Designing a minibinder against UDP-3-O-(3-hydroxymyristoyl)glucosamine N-acyltransferase

The target is UDP-3-O-(3-hydroxymyristoyl)glucosamine N-acyltransferase, a bacterial enzyme of lipid A synthesis. The site spans strands, loops and a short helical stretch, mostly near the C-terminus of a sequence that may be just one domain of the enzyme.

Target sequence: MQPSNLYGCEIGEHVFVGPFCEIQEDVKIGAYTRIQSHSFICSLVSIGAHCFIGHGVMFINDTFSEGMPAADKNQWKNTFISDFVSIGSNATILPVYICQRVVIGAGSVVTKDIHKSGFYAGNPARFLRPIESMQIPQDR

Starting binder, 85 residues: DDIKVFVASLIRTDENGDEIEISAVGNYEYDEDDDTYTLYPSIIDFNLRTGELTATPADDKPKYDNEADAEAAAKAFAEEWKAAQ

Predicted starting complex, target first:
């Protein structure tokens, strides 16, 4: 898909990358993950297998901890996204860990590690409900 | 440590023919800063075709001094929403 800018990254088999993406050096993306258009995956992001990254998702590795852009790369922070994670369109992902089987709602801002599977949304994103709590249609 | 979640849901078809699972979710969290339980009610739309999730938090986030009251309120939110559908 063009134009997209991929450099210095490790991409697993059967990965889809939509158009207008940037995937920077030292990024790792697991097999069967799909990345939709206009997404920015900065350095030091690792994404597991079977993930879905929506349109316009922005990853951040510099939180301006000294009140200004980092002077060198050693101030950049890692992000680790486990397998089977879905990140909704236009979400912003700060340097965090996200465990398996998490769905991040569209437009969310994830600021804290996520260690419990389920649905999360908001700014800041917070736990909404478990995924295993499947709902049976009531109004058929 | 354990946060109970109360969910009521239904499925509708939107204008594009997509099935949307609409959930009313009542949950609460303990707030260590003020020793209370805050109710976080929301409505969730989950597109079953695309996997996209959007959430609309309720305007009000009441606080309770004990877990039992927060739990009852969370359950009531889901049940009252469902009854109104």
């Amino acid at each position: 898909m063009q134009p997209s800018n991929l450099y210095g990254c490790e991409i697993g088999e059967h990965v889809f990358v939509g158009p207008f993406c940037e995937i920077q050096e030292d990024v790792k993306i697991g097999a069967y993950t799909r990345i939709q258009s206009h997404s920015f995956i900065c350095s030091l992001v690792s994404i597991g297998a079977h993930c879905f990254i929506g349109h316009g998702v922005m990853f951040i590795n510099d939180t301006f901890s000294e009140g200004m852009p980092a002077a060198d790369k050693n101030q950049w922070k890692n992000t680790f996204i486990s397998d089977f994670v879905s990140i909704g369109s236009n979400a912003t992902i700060l340097p965090v860990y996200i465990c398996q089987r998490v769905v991040i709602g569209a437009g969310s801002v994830v600021t804290k590690d996520i260690h419990k599977s389920g649905f999360y949304a908001g700014n800041p994103a917070r736990f909404l409900r478990p995924i295993e709590s499947m709902q049976i249609p009531q109004d058929r | 440590d354990d946060i109970k979640v109360f969910v009521a849901s239904l499925i509708r078809t939107d204008e594009n023919g997509d099935e949307i699972e609409i959930s009313a979710v009542g949950n609460y969290e303990y707030d260590e800063d003020d020793d209370t339980y805050t109710l976080y009610p929301s409505i969730i739309d989950f597109n079953l075709r695309t996997g996209e999730l959007t959430a609309t938090p309720a305007d009000d986030k009441p606080k309770y001094d004990n877990e039992a009251d927060a739990e009852a309120a969370a359950k009531a939110f889901a049940e009252e929403w469902k009854a109104a559908q």

All structures and outcomes here are computed predictions, unverified by measurement. Each candidate makes one or more substitutions in the working design, the best binder so far, and is compared with it.

Binder Glu29 forms a salt bridge with target Arg126. Does Glu29→Leu strengthen binding?

Prediction: No, binding gets weaker. The model cannot place this candidate reliably, but the loss of the charge pair is a likely cause.

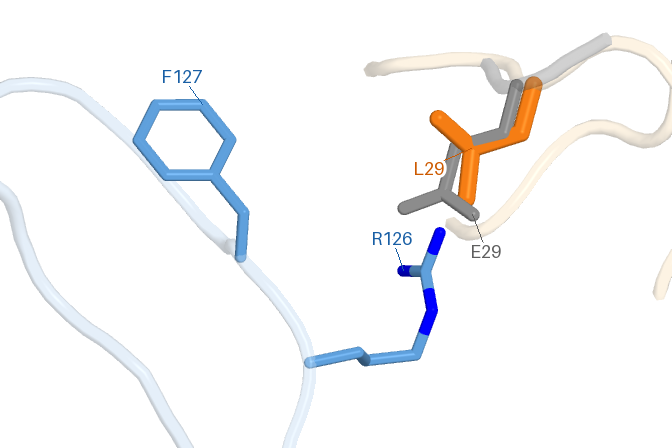
Glu29→Leu overlaid on the earlier pose, with the old side chain gray, the new one orange, and target Arg126 and Phe127 blue. Throughout, dashed lines are the polar contacts of just the one model drawn; the text follows the consensus of the predictions, so the two can differ.

Binder Ser23, on the same strand, hydrogen-bonds to target Arg129. Is Ser23→Tyr deleterious to binding?

Prediction: Yes, deleterious. No dependable binding arrangement emerges. Tyrosine keeps a hydroxyl but probably holds it too far out to replace serine's.

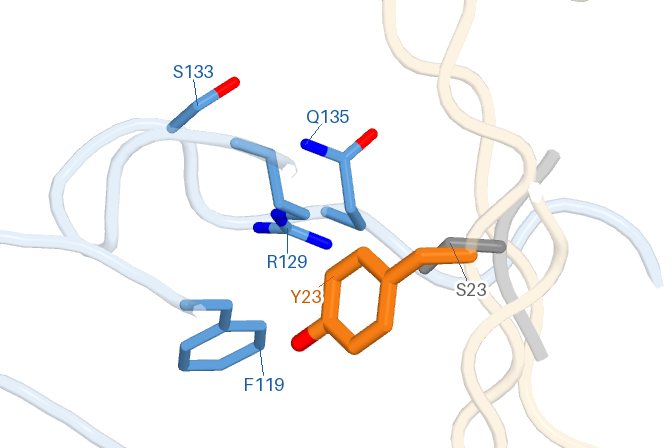
Ser23→Tyr overlaid on the earlier pose, with target Phe119, Arg129, Ser133 and Gln135.

Binder Glu29 pairs with target Arg126, while binder Glu52 hydrogen-bonds to the side chain and backbone of target Ser89. Does the candidate with Glu29→Met and Glu52→Lys bind more tightly or more loosely than the working design?

Prediction: More loosely, unfortunately. Its placement is uncertain. Both substitutions remove an acid that had a partner, so either could be responsible.

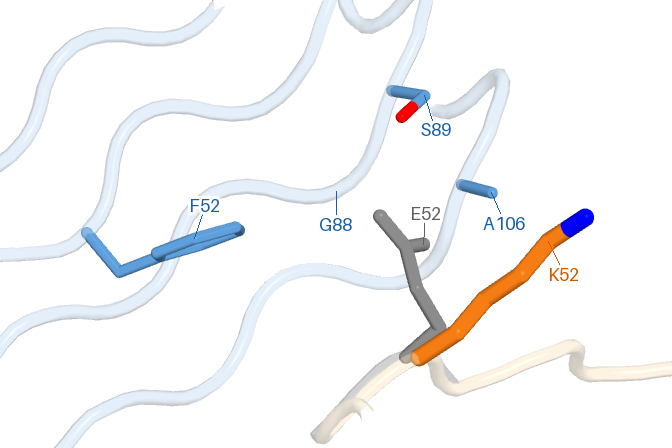
Glu52→Lys overlaid on the earlier pose, with the target's Phe52, Gly88, Ser89 and Ala106.

Binder Pro57 lies in a strand and has no lasting contact with the target. Is Pro57→Phe expected to increase affinity?

Prediction: Yes, an increase is expected. The binder shifts, and the new ring rests against target Ala121, Gly122 and Leu128. Covering this nonpolar patch probably helps, and the strand may also benefit from losing a proline. Phe57 joins the working design.

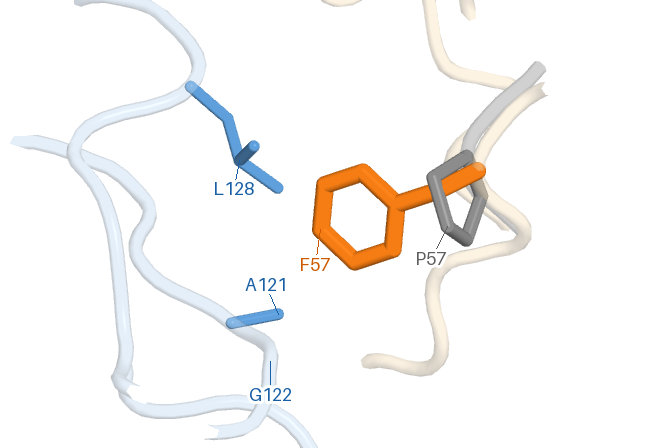
Pro57→Phe with target Ala121, Gly122 and Leu128.

Binder Ile44, in a strand, lies against target Phe119, Leu128 and Arg129. Does Ile44→Gly strengthen binding?

Prediction: No, binding gets much weaker. The model finds no convincing fit. Glycine presumably leaves a hole in the interface and may loosen the strand.

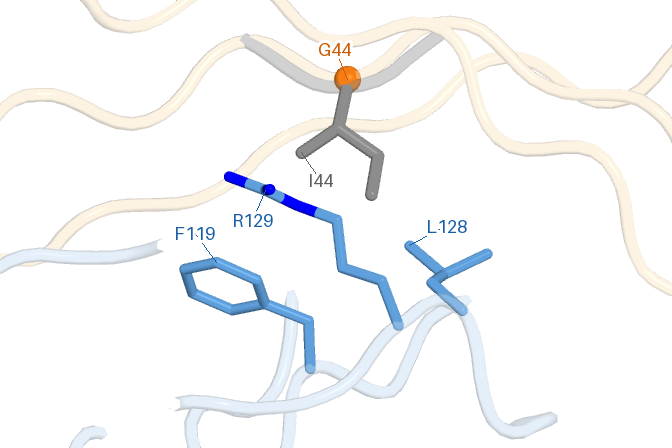
Ile44→Gly with target Phe119, Leu128 and Arg129.

In a binder loop, Lys4 has no steady partner and Val5 touches target Arg129 and Pro130. Is Lys4→Glu together with Val5→Ala deleterious to binding?

Prediction: No, it is neutral. Glu4 only grazes target Phe127, and Ala5 brushes target Leu128 and Arg129, suggesting that this loop contributes little. Neither substitution is kept.

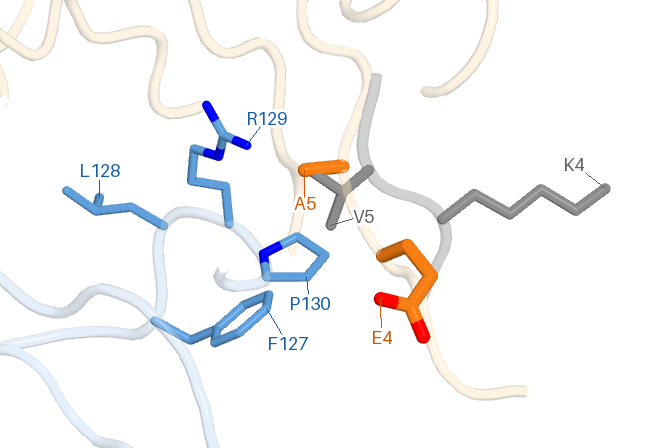
Lys4→Glu and Val5→Ala with target Phe127, Leu128, Arg129 and Pro130.

Binder Ala8, in the first strand, makes no consistent target contact. Does the Ala8→Trp candidate bind more tightly or more loosely?

Prediction: Neither; it binds about as well. Tryptophan also finds no partner, which probably explains why its bulk adds nothing. Ala8 stays.

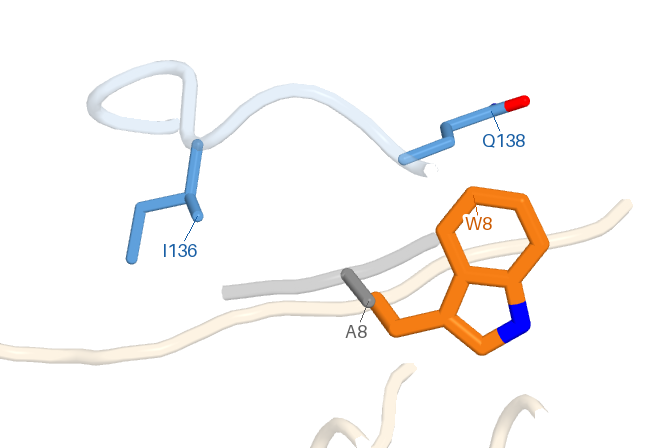
Ala8→Trp with target Ile136 and Gln138.

Binder Val25, in the second strand, rests on target Arg129. Is Val25→Ser expected to increase affinity?

Prediction: Yes, an increase is expected. Serine hydrogen-bonds to the backbone of target Leu128. A small polar group that satisfies the backbone seems worth more here than valine's packing. Ser25 is carried forward.

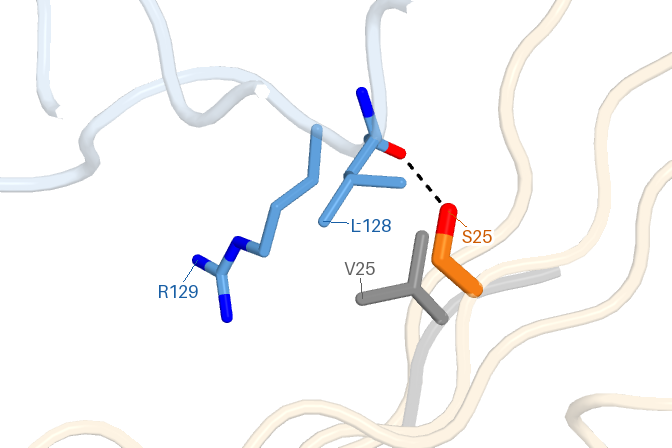
Val25→Ser with target Leu128 and Arg129.

Binder Lys4 still has no regular target contact. Does Lys4→Glu alone strengthen binding?

Prediction: No, binding stays about the same. Glutamate does not engage the target either, so the charge here seems unimportant. Lys4 remains.

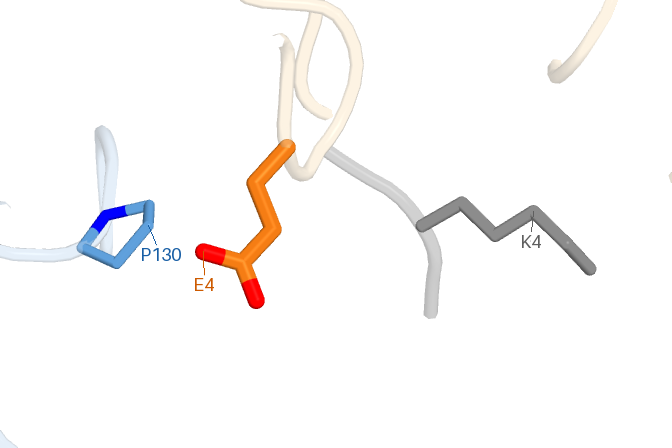
Lys4→Glu with target Pro130, the old binder overlaid on the new pose.

Binder Leu53, in a strand, nestles against target Val103, Gly105 and Phe119, and its backbone hydrogen-bonds to that of target Ala106. Is Leu53→Val deleterious to binding?

Prediction: Yes, deleterious. Valine keeps the same partners, so the contacts do not explain the loss. Its shorter side chain may fill the space less well.

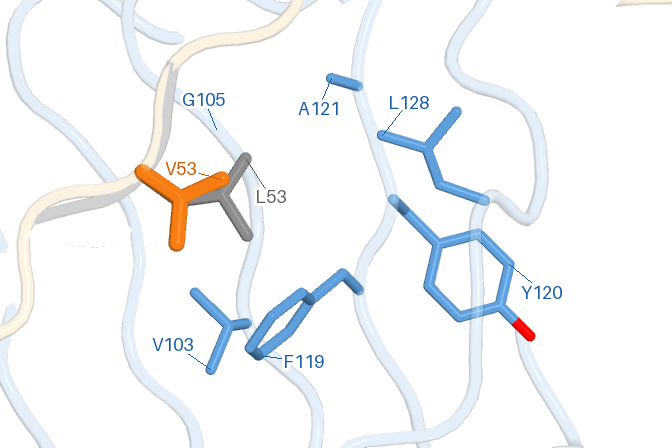
Leu53→Val with target residues including Val103, Gly105 and Phe119.

Binder loop residues Ile3 and Lys61 both lack a stable target contact. Does the candidate with Ile3→Glu and Lys61→Glu bind more tightly or more loosely?

Prediction: More tightly than the working design. Glu61 forms a salt bridge with target Arg126, binder Tyr40 gains a hydrogen bond to the backbone of target Phe127, and Glu3 remains unengaged. The new charge pair is a plausible reason, but neither substitution is tested alone. Both are carried forward.

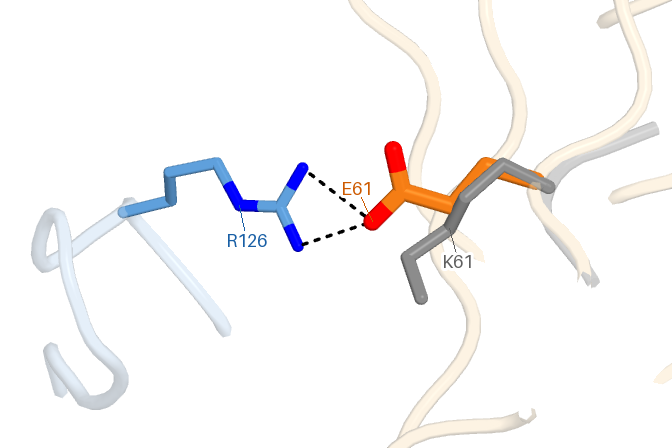
Lys61→Glu with target Arg126.

Binder Phe46, in a strand, leans on target Phe119. Is Phe46→Tyr expected to increase affinity?

Prediction: No; no change is expected. The ring still meets target Phe119, and the hydroxyl apparently adds nothing. Phe46 stays.

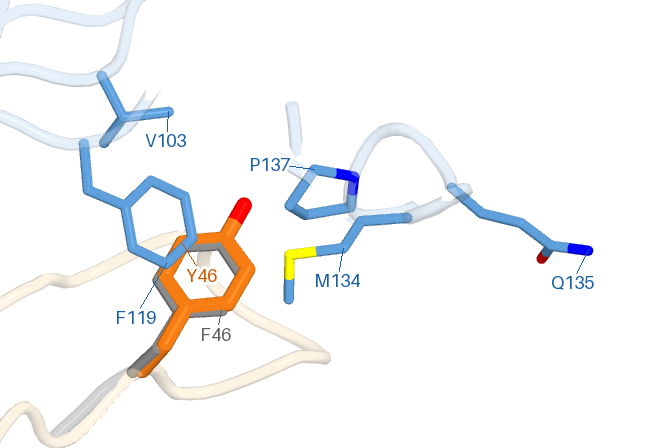
Phe46→Tyr with target Val103, Phe119, Met134, Gln135 and Pro137.

Binder Tyr40, in a loop, lies against target Arg126 and hydrogen-bonds to the backbone of target Phe127, while binder Phe46 touches target Phe119. Does Tyr40→Arg with Phe46→Met strengthen binding?

Prediction: No, binding gets much weaker. Arg40 loses the hydrogen bond and puts its positive charge beside target Arg126, while Met46 still touches target Phe119. New contacts from binder Val5 to target Arg129 and Pro130, and from binder Phe57 to target Arg126, do not compensate. Repulsion is a likely cost, though losing the ring at binder position 46 may matter too.

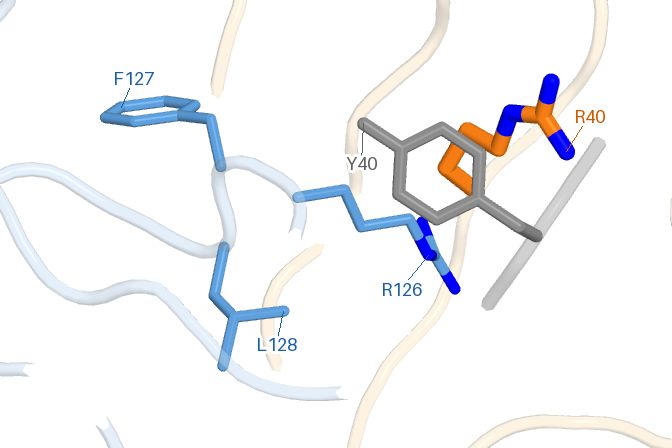
Tyr40→Arg with target Arg126, Phe127 and Leu128.

Binder Ser42, in a strand, only just reaches target Leu128. Is Ser42→Met deleterious to binding?

Prediction: Yes, strongly deleterious. Methionine makes fuller contact with target Leu128, so the contacts alone do not account for this. Its bulk may crowd the binder's other residues around that leucine.

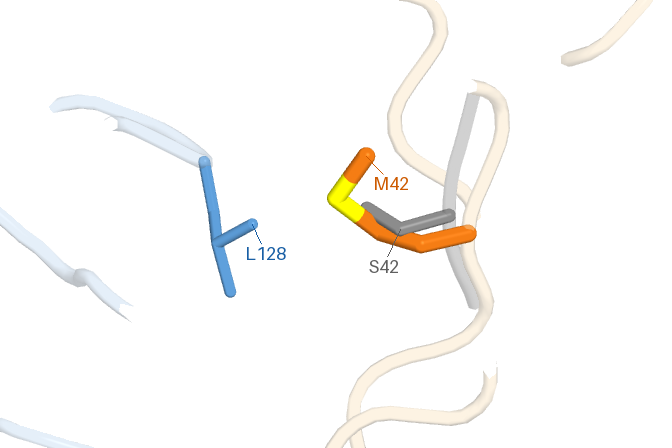
Ser42→Met with target Leu128.

Binder Phe46 and Leu53 share target Phe119, and Leu53 also meets target Val103, Gly105 and the Ala106 backbone. Does the candidate with Phe46→Tyr and Leu53→Asp bind more tightly or more loosely?

Prediction: More loosely. Asp53 keeps target Gly105 and Phe119 and hydrogen-bonds to the Ala106 backbone, but loses Val103. Tyr46 moves to target Met134, and binder Tyr40 and Ser42 settle against target Leu128. Since Phe46→Tyr alone is neutral, the likely cause is aspartate's charge on a nonpolar patch.

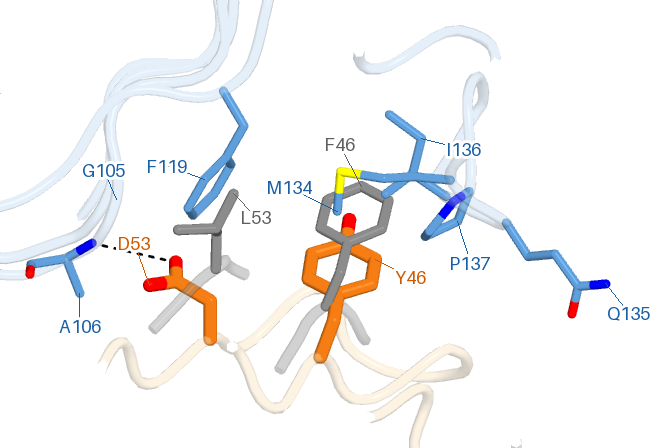
Leu53→Asp and Phe46→Tyr with target residues including Gly105, Ala106, Phe119 and Met134.

Binder Ile44 now contacts target Leu128 and Arg129. Is Ile44→Leu expected to increase affinity?

Prediction: No; no change is expected. Leucine keeps both partners, and binder Tyr40 picks up target Leu128. A similar nonpolar volume appears sufficient, and Ile44 stays.

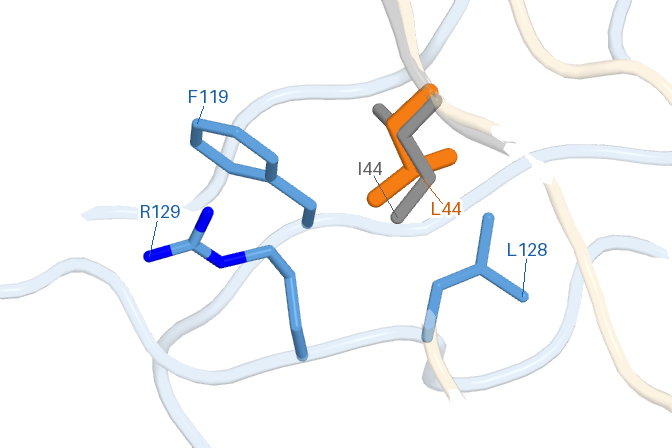
Ile44→Leu with target Phe119, Leu128 and Arg129.

Binder Ile44 touches target Leu128 and Arg129, and binder Phe57 covers target Ala121, Gly122 and Leu128. Does Ile44→Val with Phe57→Gln strengthen binding?

Prediction: No, binding gets much weaker. Val44 meets target Phe119 and Leu128, while Gln57 merely skims target Ala121 and Gly122. Binder Asn27 and Tyr40 lose their hydrogen bonds to the target backbone, and binder Glu61 loses its salt bridge. Reduced nonpolar packing may unseat these polar contacts, though the two substitutions cannot be separated.

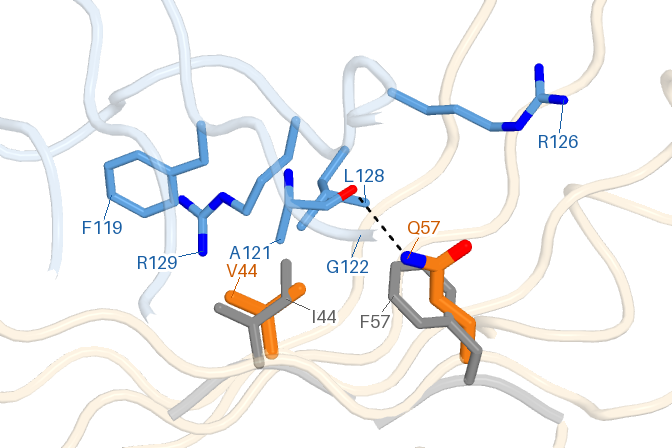
Phe57→Gln and Ile44→Val with target Phe119, Ala121, Gly122, Arg126, Leu128 and Arg129.

Binder Glu21, in the second strand, forms a salt bridge with target Arg129 and a hydrogen bond with target Gln135. Is Glu21→Tyr deleterious to binding?

Prediction: Yes, severely so. The candidate cannot be positioned with confidence. A bulky neutral ring probably cannot replace the acid between these polar partners.

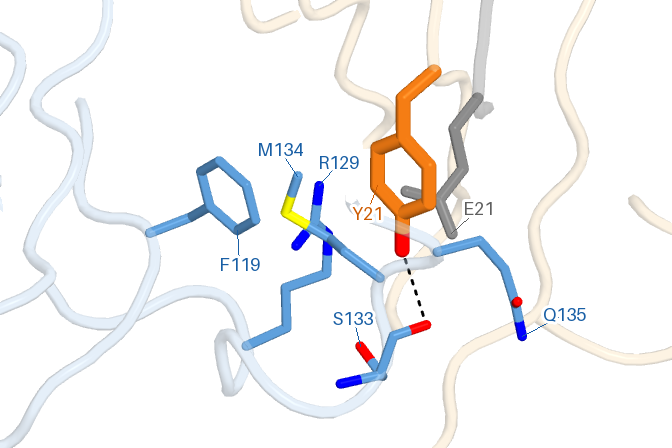
Glu21→Tyr with target Phe119, Arg129, Ser133, Met134 and Gln135.

Binder Phe46 sits against target Phe119. Does the Phe46→Gln candidate bind more tightly or more loosely?

Prediction: More loosely, unfortunately. Glutamine still reaches target Phe119, but the binder shifts. As tyrosine is tolerated, an aromatic ring probably suits this spot better than a flexible amide.

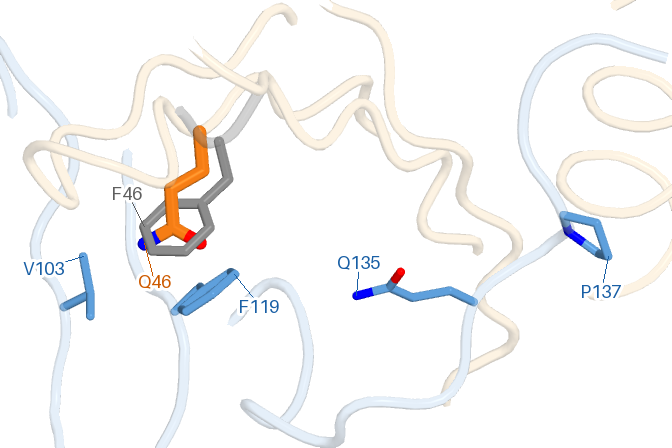
Phe46→Gln with target Val103, Phe119, Gln135 and Pro137.

The best design overall carries Ile3→Glu, Val25→Ser, Pro57→Phe and Lys61→Glu. It is predicted to bind far better than the starting binder, with a confidently modelled interface.

Final sequence: DDEKVFVASLIRTDENGDEIEISASGNYEYDEDDDTYTLYPSIIDFNLRTGELTATFADDEPKYDNEADAEAAAKAFAEEWKAAQ

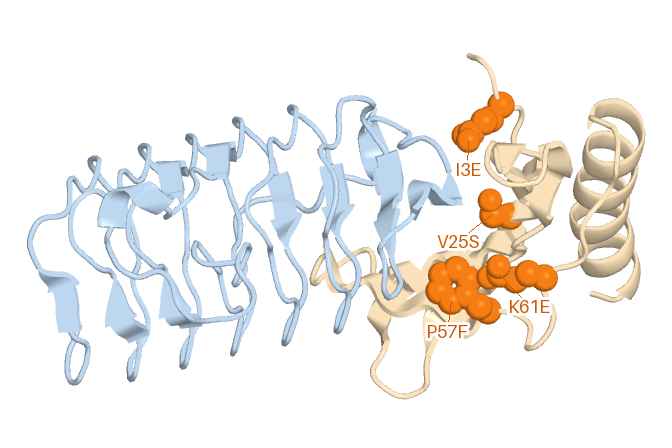
The whole final complex, with the target pale blue, the binder pale orange and the side chains that differ from the start as orange spheres.

What does this target want from a binder? The predictions favor nonpolar packing supported by polar contacts. On the binder, that means leucine at 53 against target Val103, Gly105 and Phe119, an aromatic ring at 46 against target Phe119, isoleucine or leucine at 44 against target Leu128 and Arg129, and phenylalanine at 57 over target Ala121, Gly122 and Leu128.

They also favor acids facing the target's arginines: binder Glu21 for Arg129 and probably Glu61 for Arg126, along with keeping binder Glu29, which pairs with Arg126 in the starting design. Small serines suit binder positions 23 and 25, hydrogen-bonding to target Arg129 and the Leu128 backbone, while binder Asn27 and Tyr40 hold the backbone of target Leu128 and Phe127.

The predictions argue against bulky replacements at binder positions 21, 23 and 42, glycine at 44, glutamine at 46, a shorter or charged residue at 53, and probably positive charge beside target Arg126. The substitutions tried at binder positions 4, 5 and 8 make little predicted difference.